Researcher: The target is the Dr hemagglutinin structural subunit from Enterobacteriaceae: MKKLAIMAAASMVFAVSSAHAGFTPSGTTGTTKLTVTEECQVRVGDLTVAKTRGQLTDAAPIGPVTVQALGCDARQVALKADTDNFEQGKFFLISDNNRDKLYVNIRPTDNSAWTTDNGVFYKNDVGSWGGIIGIYVDGQQTNTPPGNYTLTLTGGYWAK

The starting nanobody, numbered sequentially along its chain, is: QVQLQESGGGLVQAGGSLRLSCAASGSPVSTLVVGWYRQAPGKQRELVAVIYEETIQYADSVKGRFTISRDNAKNTVYLQMDSLRPEDTAVYYCNAANLRRPGLGYWGQGTQVTVSS

Here is the predicted structure of the unmutated complex.
Amino acid sequence: MKKLAIMAAASMVFAVSSAHAGFTPSGTTGTTKLTVTEECQVRVGDLTVAKTRGQLTDAAPIGPVTVQALGCDARQVALKADTDNFEQGKFFLISDNNRDKLYVNIRPTDNSAWTTDNGVFYKNDVGSWGGIIGIYVDGQQTNTPPGNYTLTLTGGYWAK
Amino acid sequence: QVQLQESGGGLVQAGGSLRLSCAASGSPVSTLVVGWYRQAPGKQRELVAVIYEETIQYADSVKGRFTISRDNAKNTVYLQMDSLRPEDTAVYYCNAANLRRPGLGYWGQGTQVTVSS
Repeated sequence: MKKLAIMAAASMVFAVSSAHAGFTPSGTTGTTKLTVTEECQVRVGDLTVAKTRGQLTDAAPIGPVTVQALGCDARQVALKADTDNFEQGKFFLISDNNRDKLYVNIRPTDNSAWTTDNGVFYKNDVGSWGGIIGIYVDGQQTNTPPGNYTLTLTGGYWAK
Repeated sequence: QVQLQESGGGLVQAGGSLRLSCAASGSPVSTLVVGWYRQAPGKQRELVAVIYEETIQYADSVKGRFTISRDNAKNTVYLQMDSLRPEDTAVYYCNAANLRRPGLGYWGQGTQVTVSS
């Protein structure tokens, strides 16, 4: 910062003494805008499903979540639960009034290996991946109050 | 043991249509997560569409053009592909998984779809 300021001040002094060539403004200004993104893009599909209370038995499937990771050849694909959806090592859906939780496990339907670390579910191997993550009831929860329950997962990649 | 057989691939002009079939045996498709995947040369396999119970999901690249459906009487899942583009050229695979018994899914052998401009 100080080096640039010193250079600017010195330039002003020399500009006063030389007038044979120069820039005369005579037009408009153009602006260039560039958006730079990560090459690895992980899309997470929406799942909307209805279950009755009696269907919320241990290990019962809630449904499939689609995941498509492209450009991730050197990255570990990851899903991050919102802070409202993970606590003390467990994932859960949260009711709209934030009072009730439906605890779940998440698992890939293929044989790929994934690890959970503080609300992040990441694939152990690097590479692009397209597949299905199953959401399952974790423990007997047939007393779950009726309502709308949400789990938000954001796609990204894991860096240790 | 679930076995899957894809059919319906072929050569089609851009803007045309094809219907792929994934015929299953060994388990009712009504109990399975059935997905269509595709792999173009030199690219990673990508998910195209999934059906499970009443739930249907599509990749963004095919929404509005492709339709997945299920016929329980024929134990078959279909992928109707409309408004085909050259970038849809790929080998299309179906996959079936049982969410109640997690583990390896079952894959078909694939069917080639080629879309000429």

Modeller: All structures and binding effects here are computed estimates, with no experimental test behind them.

Researcher: What does the mutation Y52->R in CDR2 do to the starting design?

Modeller: Predicted affinity decreases sharply. Binder Y52 rests against target G63 and P64, while the arginine candidate has no reliable pose. A flexible, charged side chain is probably a poor substitute for a ring on this glycine-proline surface.

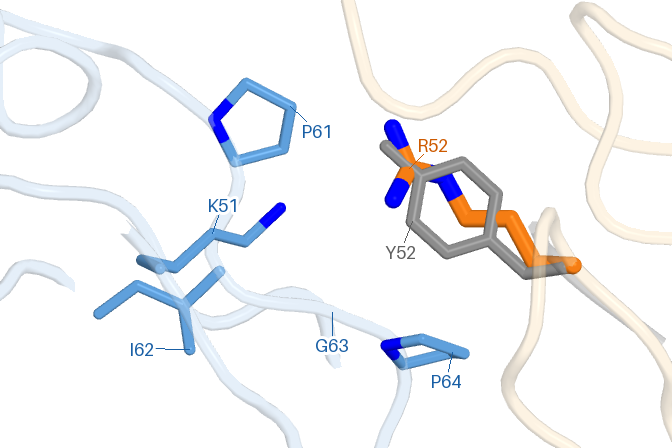
Y52->R near target K51, G63 and P64, with the old side chain gray, the new one orange and target residues blue. Here and below, any dashes link polar atoms that lie close in one sampled model; the description keeps to bonds found in a majority of the models.

Researcher: How about T55->L in CDR2 with L99->Y in CDR3?

Modeller: The calculation strongly disfavors the pair. In the reference, our best design so far, binder T55 touches target L47. Binder L99 lies against target P61, G63 and Y136, and its backbone hydrogen-bonds to Y136. Tyrosine may be too bulky there, but the candidate's pose is uncertain and neither mutation can be singled out.

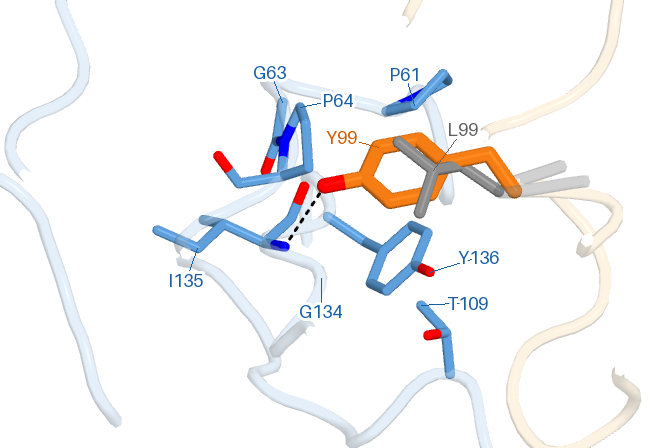
L99->Y with target P61, G63, P64 and Y136.

Researcher: And L99->Q with G103->H, both in CDR3?

Modeller: This ranks far lower, again without a dependable pose. Glutamine puts a polar amide where leucine makes nonpolar contacts, and histidine adds bulk where glycine only grazes target T109 and D110. Either could be costly.

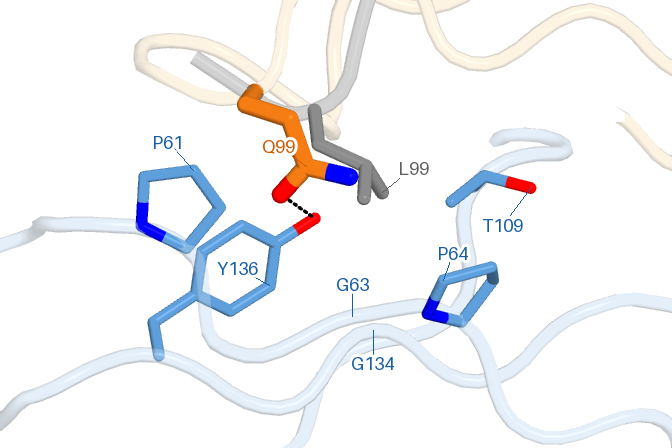
L99->Q with target P61, G63 and Y136.

Researcher: What happens with T55->N and R100->P, in CDR2 and CDR3?

Modeller: Computed binding is essentially unchanged, so the reference stays. Binder N55 keeps the contact with target L47 and adds a hydrogen bond to the backbone of target T48. Binder P100 touches target P61, as arginine does, and framework Q44 gains a hydrogen bond to target D73. The extra bonds bring no net benefit, perhaps because these polar groups are equally well satisfied by water.

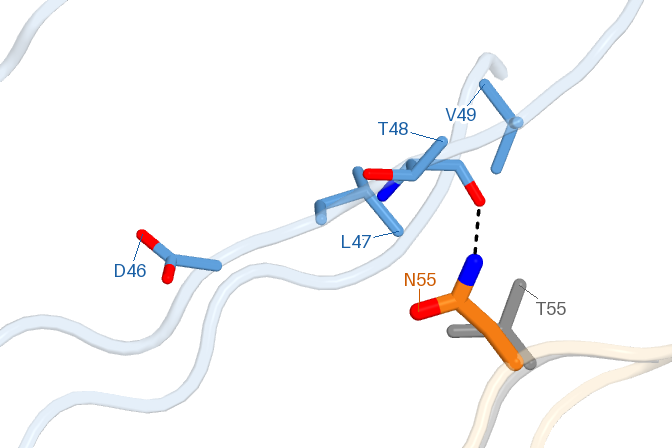
T55->N with target D46, L47 and T48.

Researcher: What about V50->W and E53->Y in CDR2?

Modeller: That is a poorer predicted binder, and its placement is uncertain. In the reference, binder V50 sits against target T66 and I132, and binder E53 forms a salt bridge with target K51. Tryptophan may crowd the valine's site, while tyrosine gives up the charge needed for that bridge.

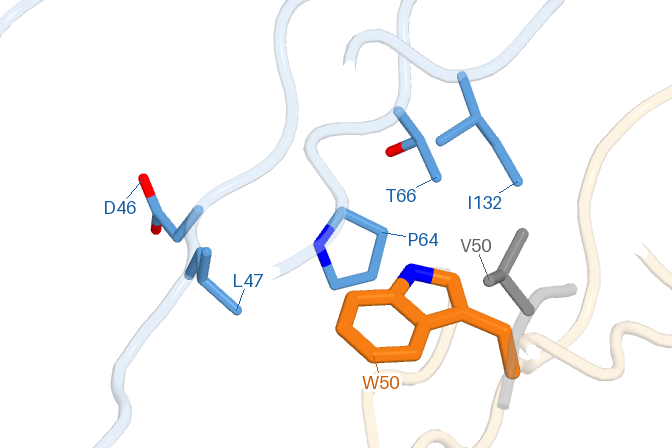
V50->W with target P64, T66 and I132.

Researcher: And R100->W alone?

Modeller: Predicted affinity increases, and this becomes the reference. Where arginine touches target P61, tryptophan covers both A60 and P61. A broad ring plausibly suits this small nonpolar patch on a target loop. Contacts shift elsewhere too: binder Q57 trades a hydrogen bond to the target backbone at P64 for one at D46, and binder Y52 leaves target G63. The salt bridge from binder E53 to target K51 also goes, so it appears dispensable.

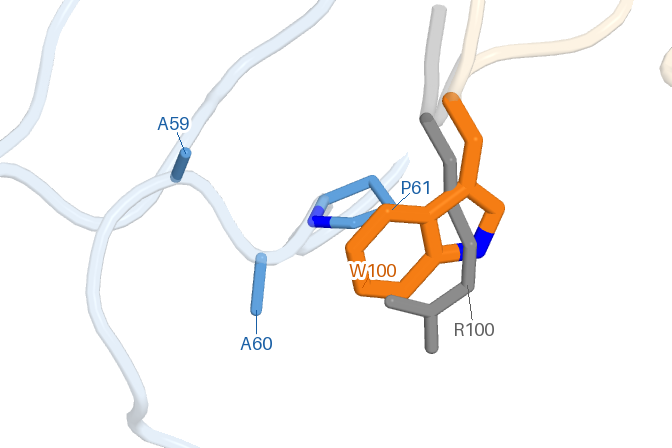
R100->W with target A59, A60 and P61.

Researcher: With W100 in place, what does V50->H do?

Modeller: Computed binding goes down steeply. Histidine hydrogen-bonds to target T66 but loses valine's packing against T66 and I132, and binder Q57 stops packing against T66 too. The new bond seems a poor exchange for a close nonpolar fit. Together with the tryptophan candidate, this suggests that position 50 prefers a compact aliphatic side chain.

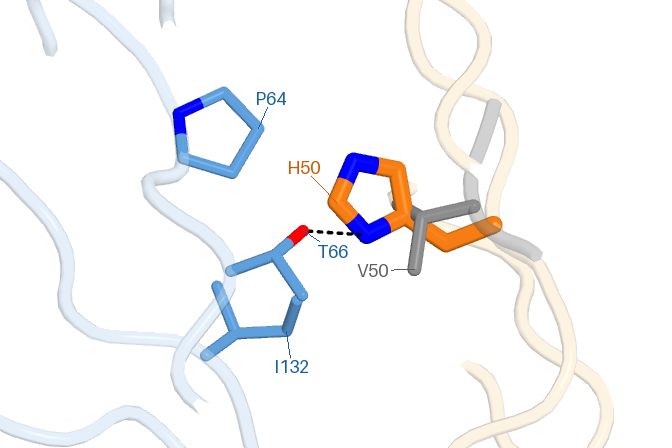
V50->H with target P64, T66 and I132.

Researcher: How does A97->H in CDR3 fare?

Modeller: It ranks about level with the reference and is not kept. Histidine presses against target T109, which alanine only brushes, and the salt bridge from binder E53 to target K51 returns. However, binder V33 in CDR1 loses its contact with target I132. Gains and losses may simply cancel.

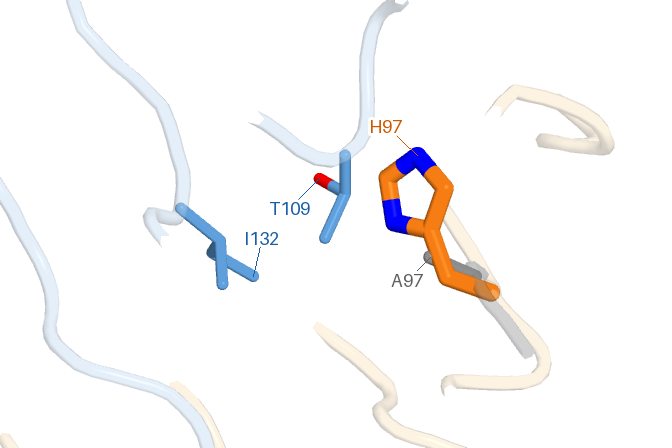
A97->H with target T109 and I132.

Researcher: What about G105->D in CDR3?

Modeller: The calculation favors it, so D105 joins W100 in the reference. Glycine has no lasting target contact, whereas aspartate lies against target D110. Two acidic side chains would normally repel, so that contact hardly explains the result. More telling may be a new backbone-to-backbone hydrogen bond between binder L104 and target T109: replacing flexible glycine could steady this stretch of CDR3. Binder Q57 also switches its hydrogen bond from the target backbone at D46 back to P64.

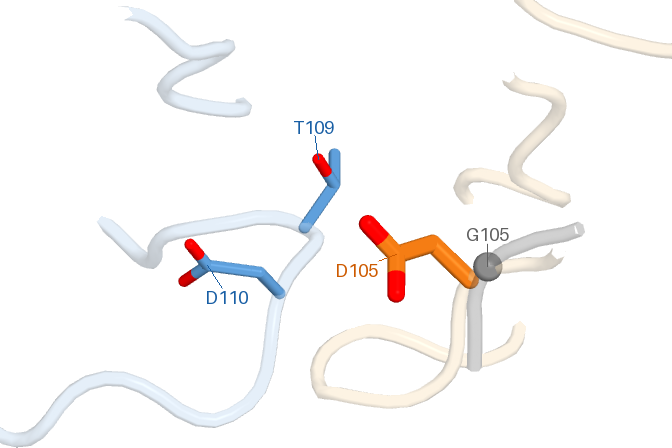
G105->D with target T109 and D110.

Researcher: And E53->D together with L99->V?

Modeller: This is a much poorer predicted binder. Both side chains get shorter. Binder D53 loses glutamate's marginal contact with target K51. Binder V99 keeps the backbone hydrogen bond to target Y136 and the contact with P61, but no longer reaches G63. Leucine's lost reach is a plausible cause, although the pairing leaves that unproven.

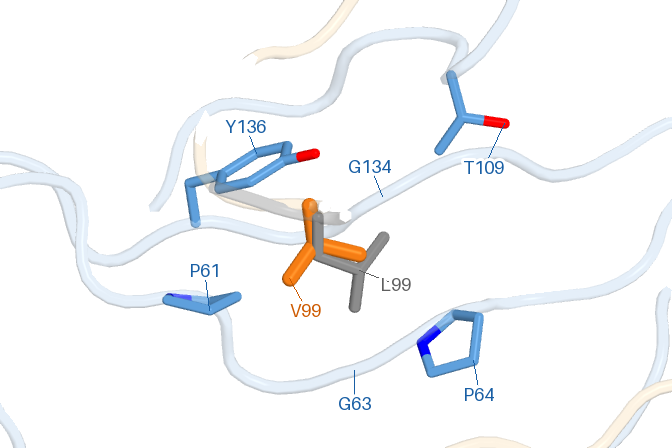
L99->V with target P61, G63 and Y136.

Researcher: What comes of W100->F with G103->Y?

Modeller: The candidate ranks lower. Binder F100 retains target P61 but loses A60. Binder Y103 keeps glycine's backbone hydrogen bond with target T109, adds one with P108, and leans on R107 and P108. The smaller ring at 100 or strain from replacing glycine could outweigh those additions, but the contacts do not settle it.

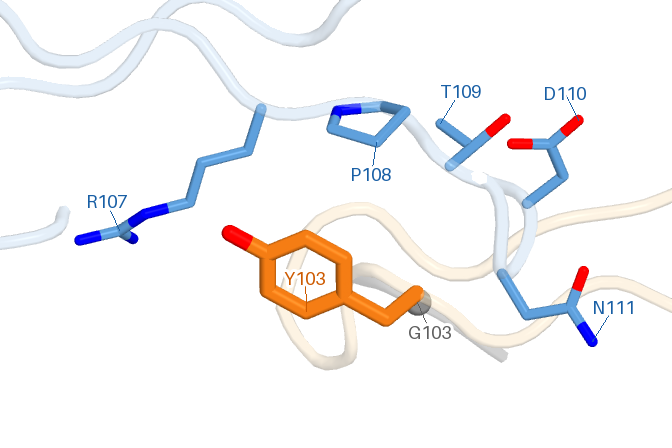
G103->Y with target R107, P108 and T109.

Researcher: How about P102->T and D105->T in CDR3?

Modeller: Predicted affinity decreases. Binder P102 rests against target R107 and Y136, while threonine holds only Y136. Binder T105 keeps the contact with target D110 and adds T109. Losing proline's packing and rigidity may be the cost, though the mutation at 105 could contribute.

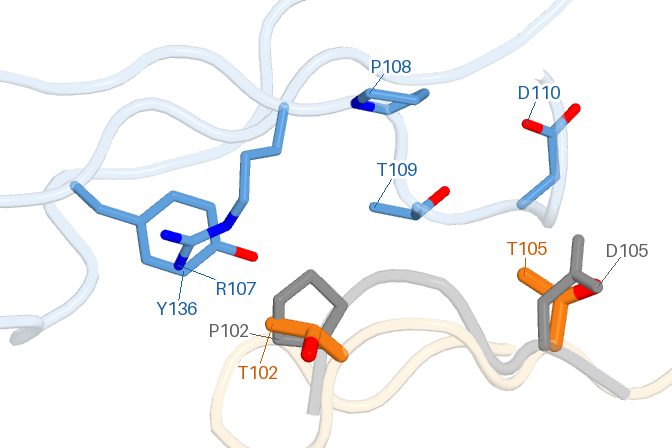
P102->T and D105->T with target R107, T109, D110 and Y136.

Researcher: And W100->N with L104->I?

Modeller: Computed binding barely moves, and the reference stands. Binder N100 touches target P61 but not A60. Binder I104 makes the same backbone hydrogen bond with target T109 as leucine, a bond that needs no particular side chain. This tempers the reading of position 100: tryptophan helps relative to arginine, but covering A60 is not essential in this combination.

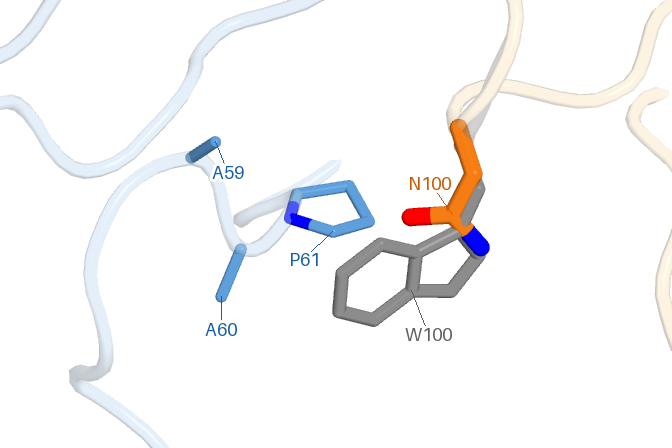
W100->N with target A59, A60 and P61.

Researcher: What does Y52->R do now that W100 and D105 are present?

Modeller: It is strongly disfavored by the calculation here as well. Arginine still touches target P64, as tyrosine does, but brings its positive charge close to target K51. Repulsion and the loss of the ring probably both count, and a new contact between binder L99 and target P64 does not make up the difference.

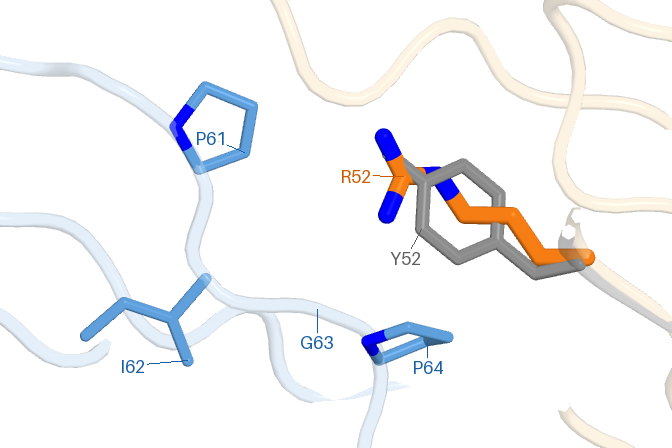
Y52->R with target P61, G63 and P64.

Researcher: What about Y52->L with Y58->N in CDR2?

Modeller: Computed binding goes down. Leucine keeps the contact with target P64, neither residue at binder position 58 holds onto the target, and binder Q57 gains a hydrogen bond to the backbone of target D46. Those contacts do not account for the drop. An aromatic face may suit proline better than leucine does, or binder Y58 may support the nanobody's own structure.

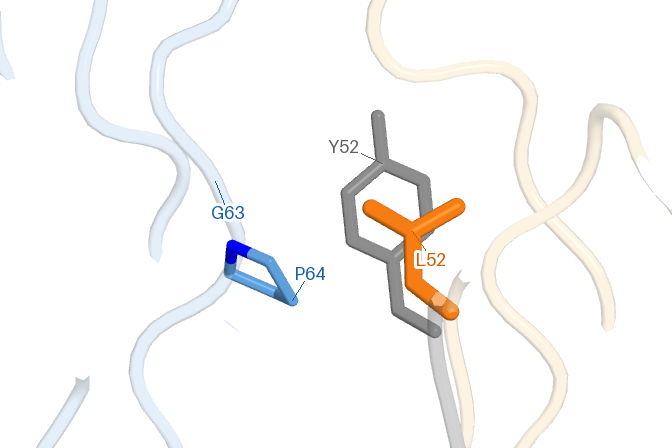
Y52->L with target G63 and P64.

Researcher: And P102->D alone?

Modeller: It ranks below the reference. Aspartate gives up proline's contacts with target R107 and Y136, and forms no salt bridge with that arginine. Binder G103 and L104 also lose their backbone hydrogen bonds with target T109. Proline therefore seems both to pack against the target and to hold the following backbone in position.

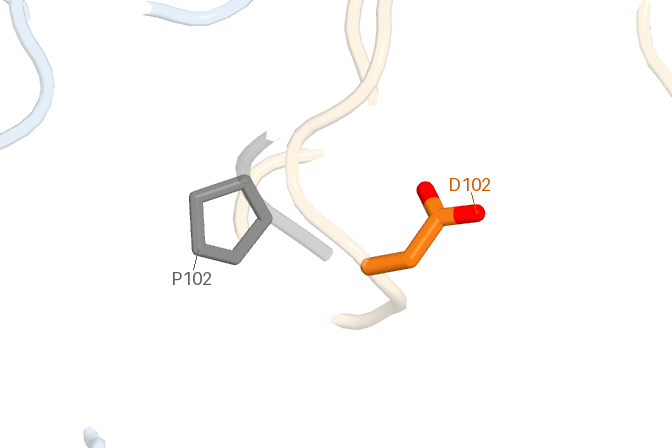
P102->D, with the old binder laid onto the new pose and no target residue close enough to be drawn.

Researcher: How do T31->K in CDR1 and T55->W in CDR2 fare?

Modeller: This is a better predicted binder, and both mutations are kept. Binder position 31 has no stable target contact before or after. Where T55 touches only target L47, tryptophan spreads across L47, P64 and T66 and hydrogen-bonds to the backbone of target D46. Binder L99 gains contact with target P64, while binder Q57 loses its hydrogen bonds to target P64 and T66, and binder D105 has its charge close to target D110. The tryptophan, offering both a wide nonpolar face and a hydrogen-bond donor, is the likelier contributor, but it is not isolated from K31.

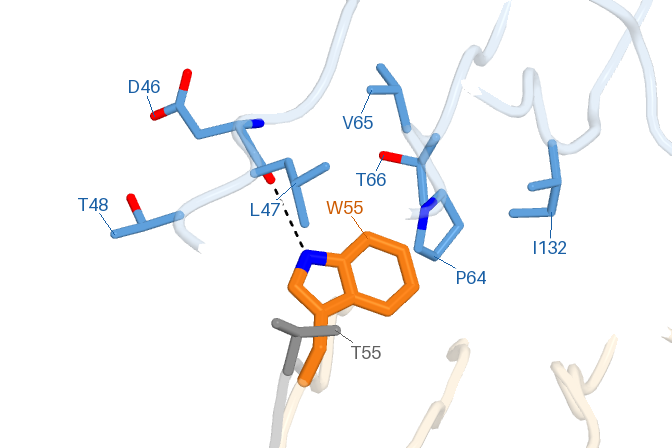
T55->W with target D46, L47, P64 and T66.

Researcher: Which design is best overall?

Modeller: The one carrying T31->K, T55->W, R100->W and G105->D. It ranks far above the start, with a confidently predicted interface: QVQLQESGGGLVQAGGSLRLSCAASGSPVSKLVVGWYRQAPGKQRELVAVIYEEWIQYADSVKGRFTISRDNAKNTVYLQMDSLRPEDTAVYYCNAANLWRPGLDYWGQGTQVTVSS

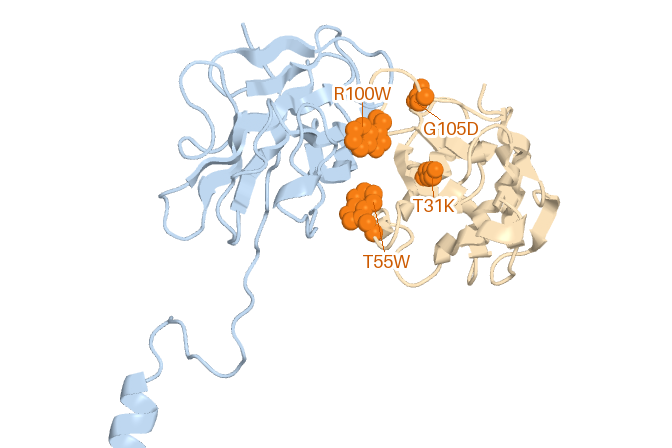
The final complex, with the target pale blue, the binder pale orange and the side chains that differ from the start as orange spheres.

Researcher: So what does this target want from a binder?

Modeller: The predictions favor close, largely nonpolar packing over target P61, P64, T66 and I132. On the binder, that means compact valines at 33 and 50, tyrosine at 52, leucine at 99 and probably tryptophan at 55. Tryptophan at 100 is favored over arginine, though that position is more tolerant.

They also favor proline at binder 102 against target R107 and Y136, followed by backbone hydrogen bonds from binder G103 and L104 to target T109. Aspartate at 105 is favored over glycine, possibly for its effect on the loop. The framework adds contacts that no candidate mutates, including binder L47 against target T66 and a salt bridge from binder D60 to target R43.

The calculations argue against arginine at binder 52, larger rings at 50 and replacing P102. Every candidate that replaces L99 also ranks far lower, although each carries a second mutation. An added hydrogen bond or salt bridge is no assurance of higher predicted affinity, especially when it displaces nonpolar packing.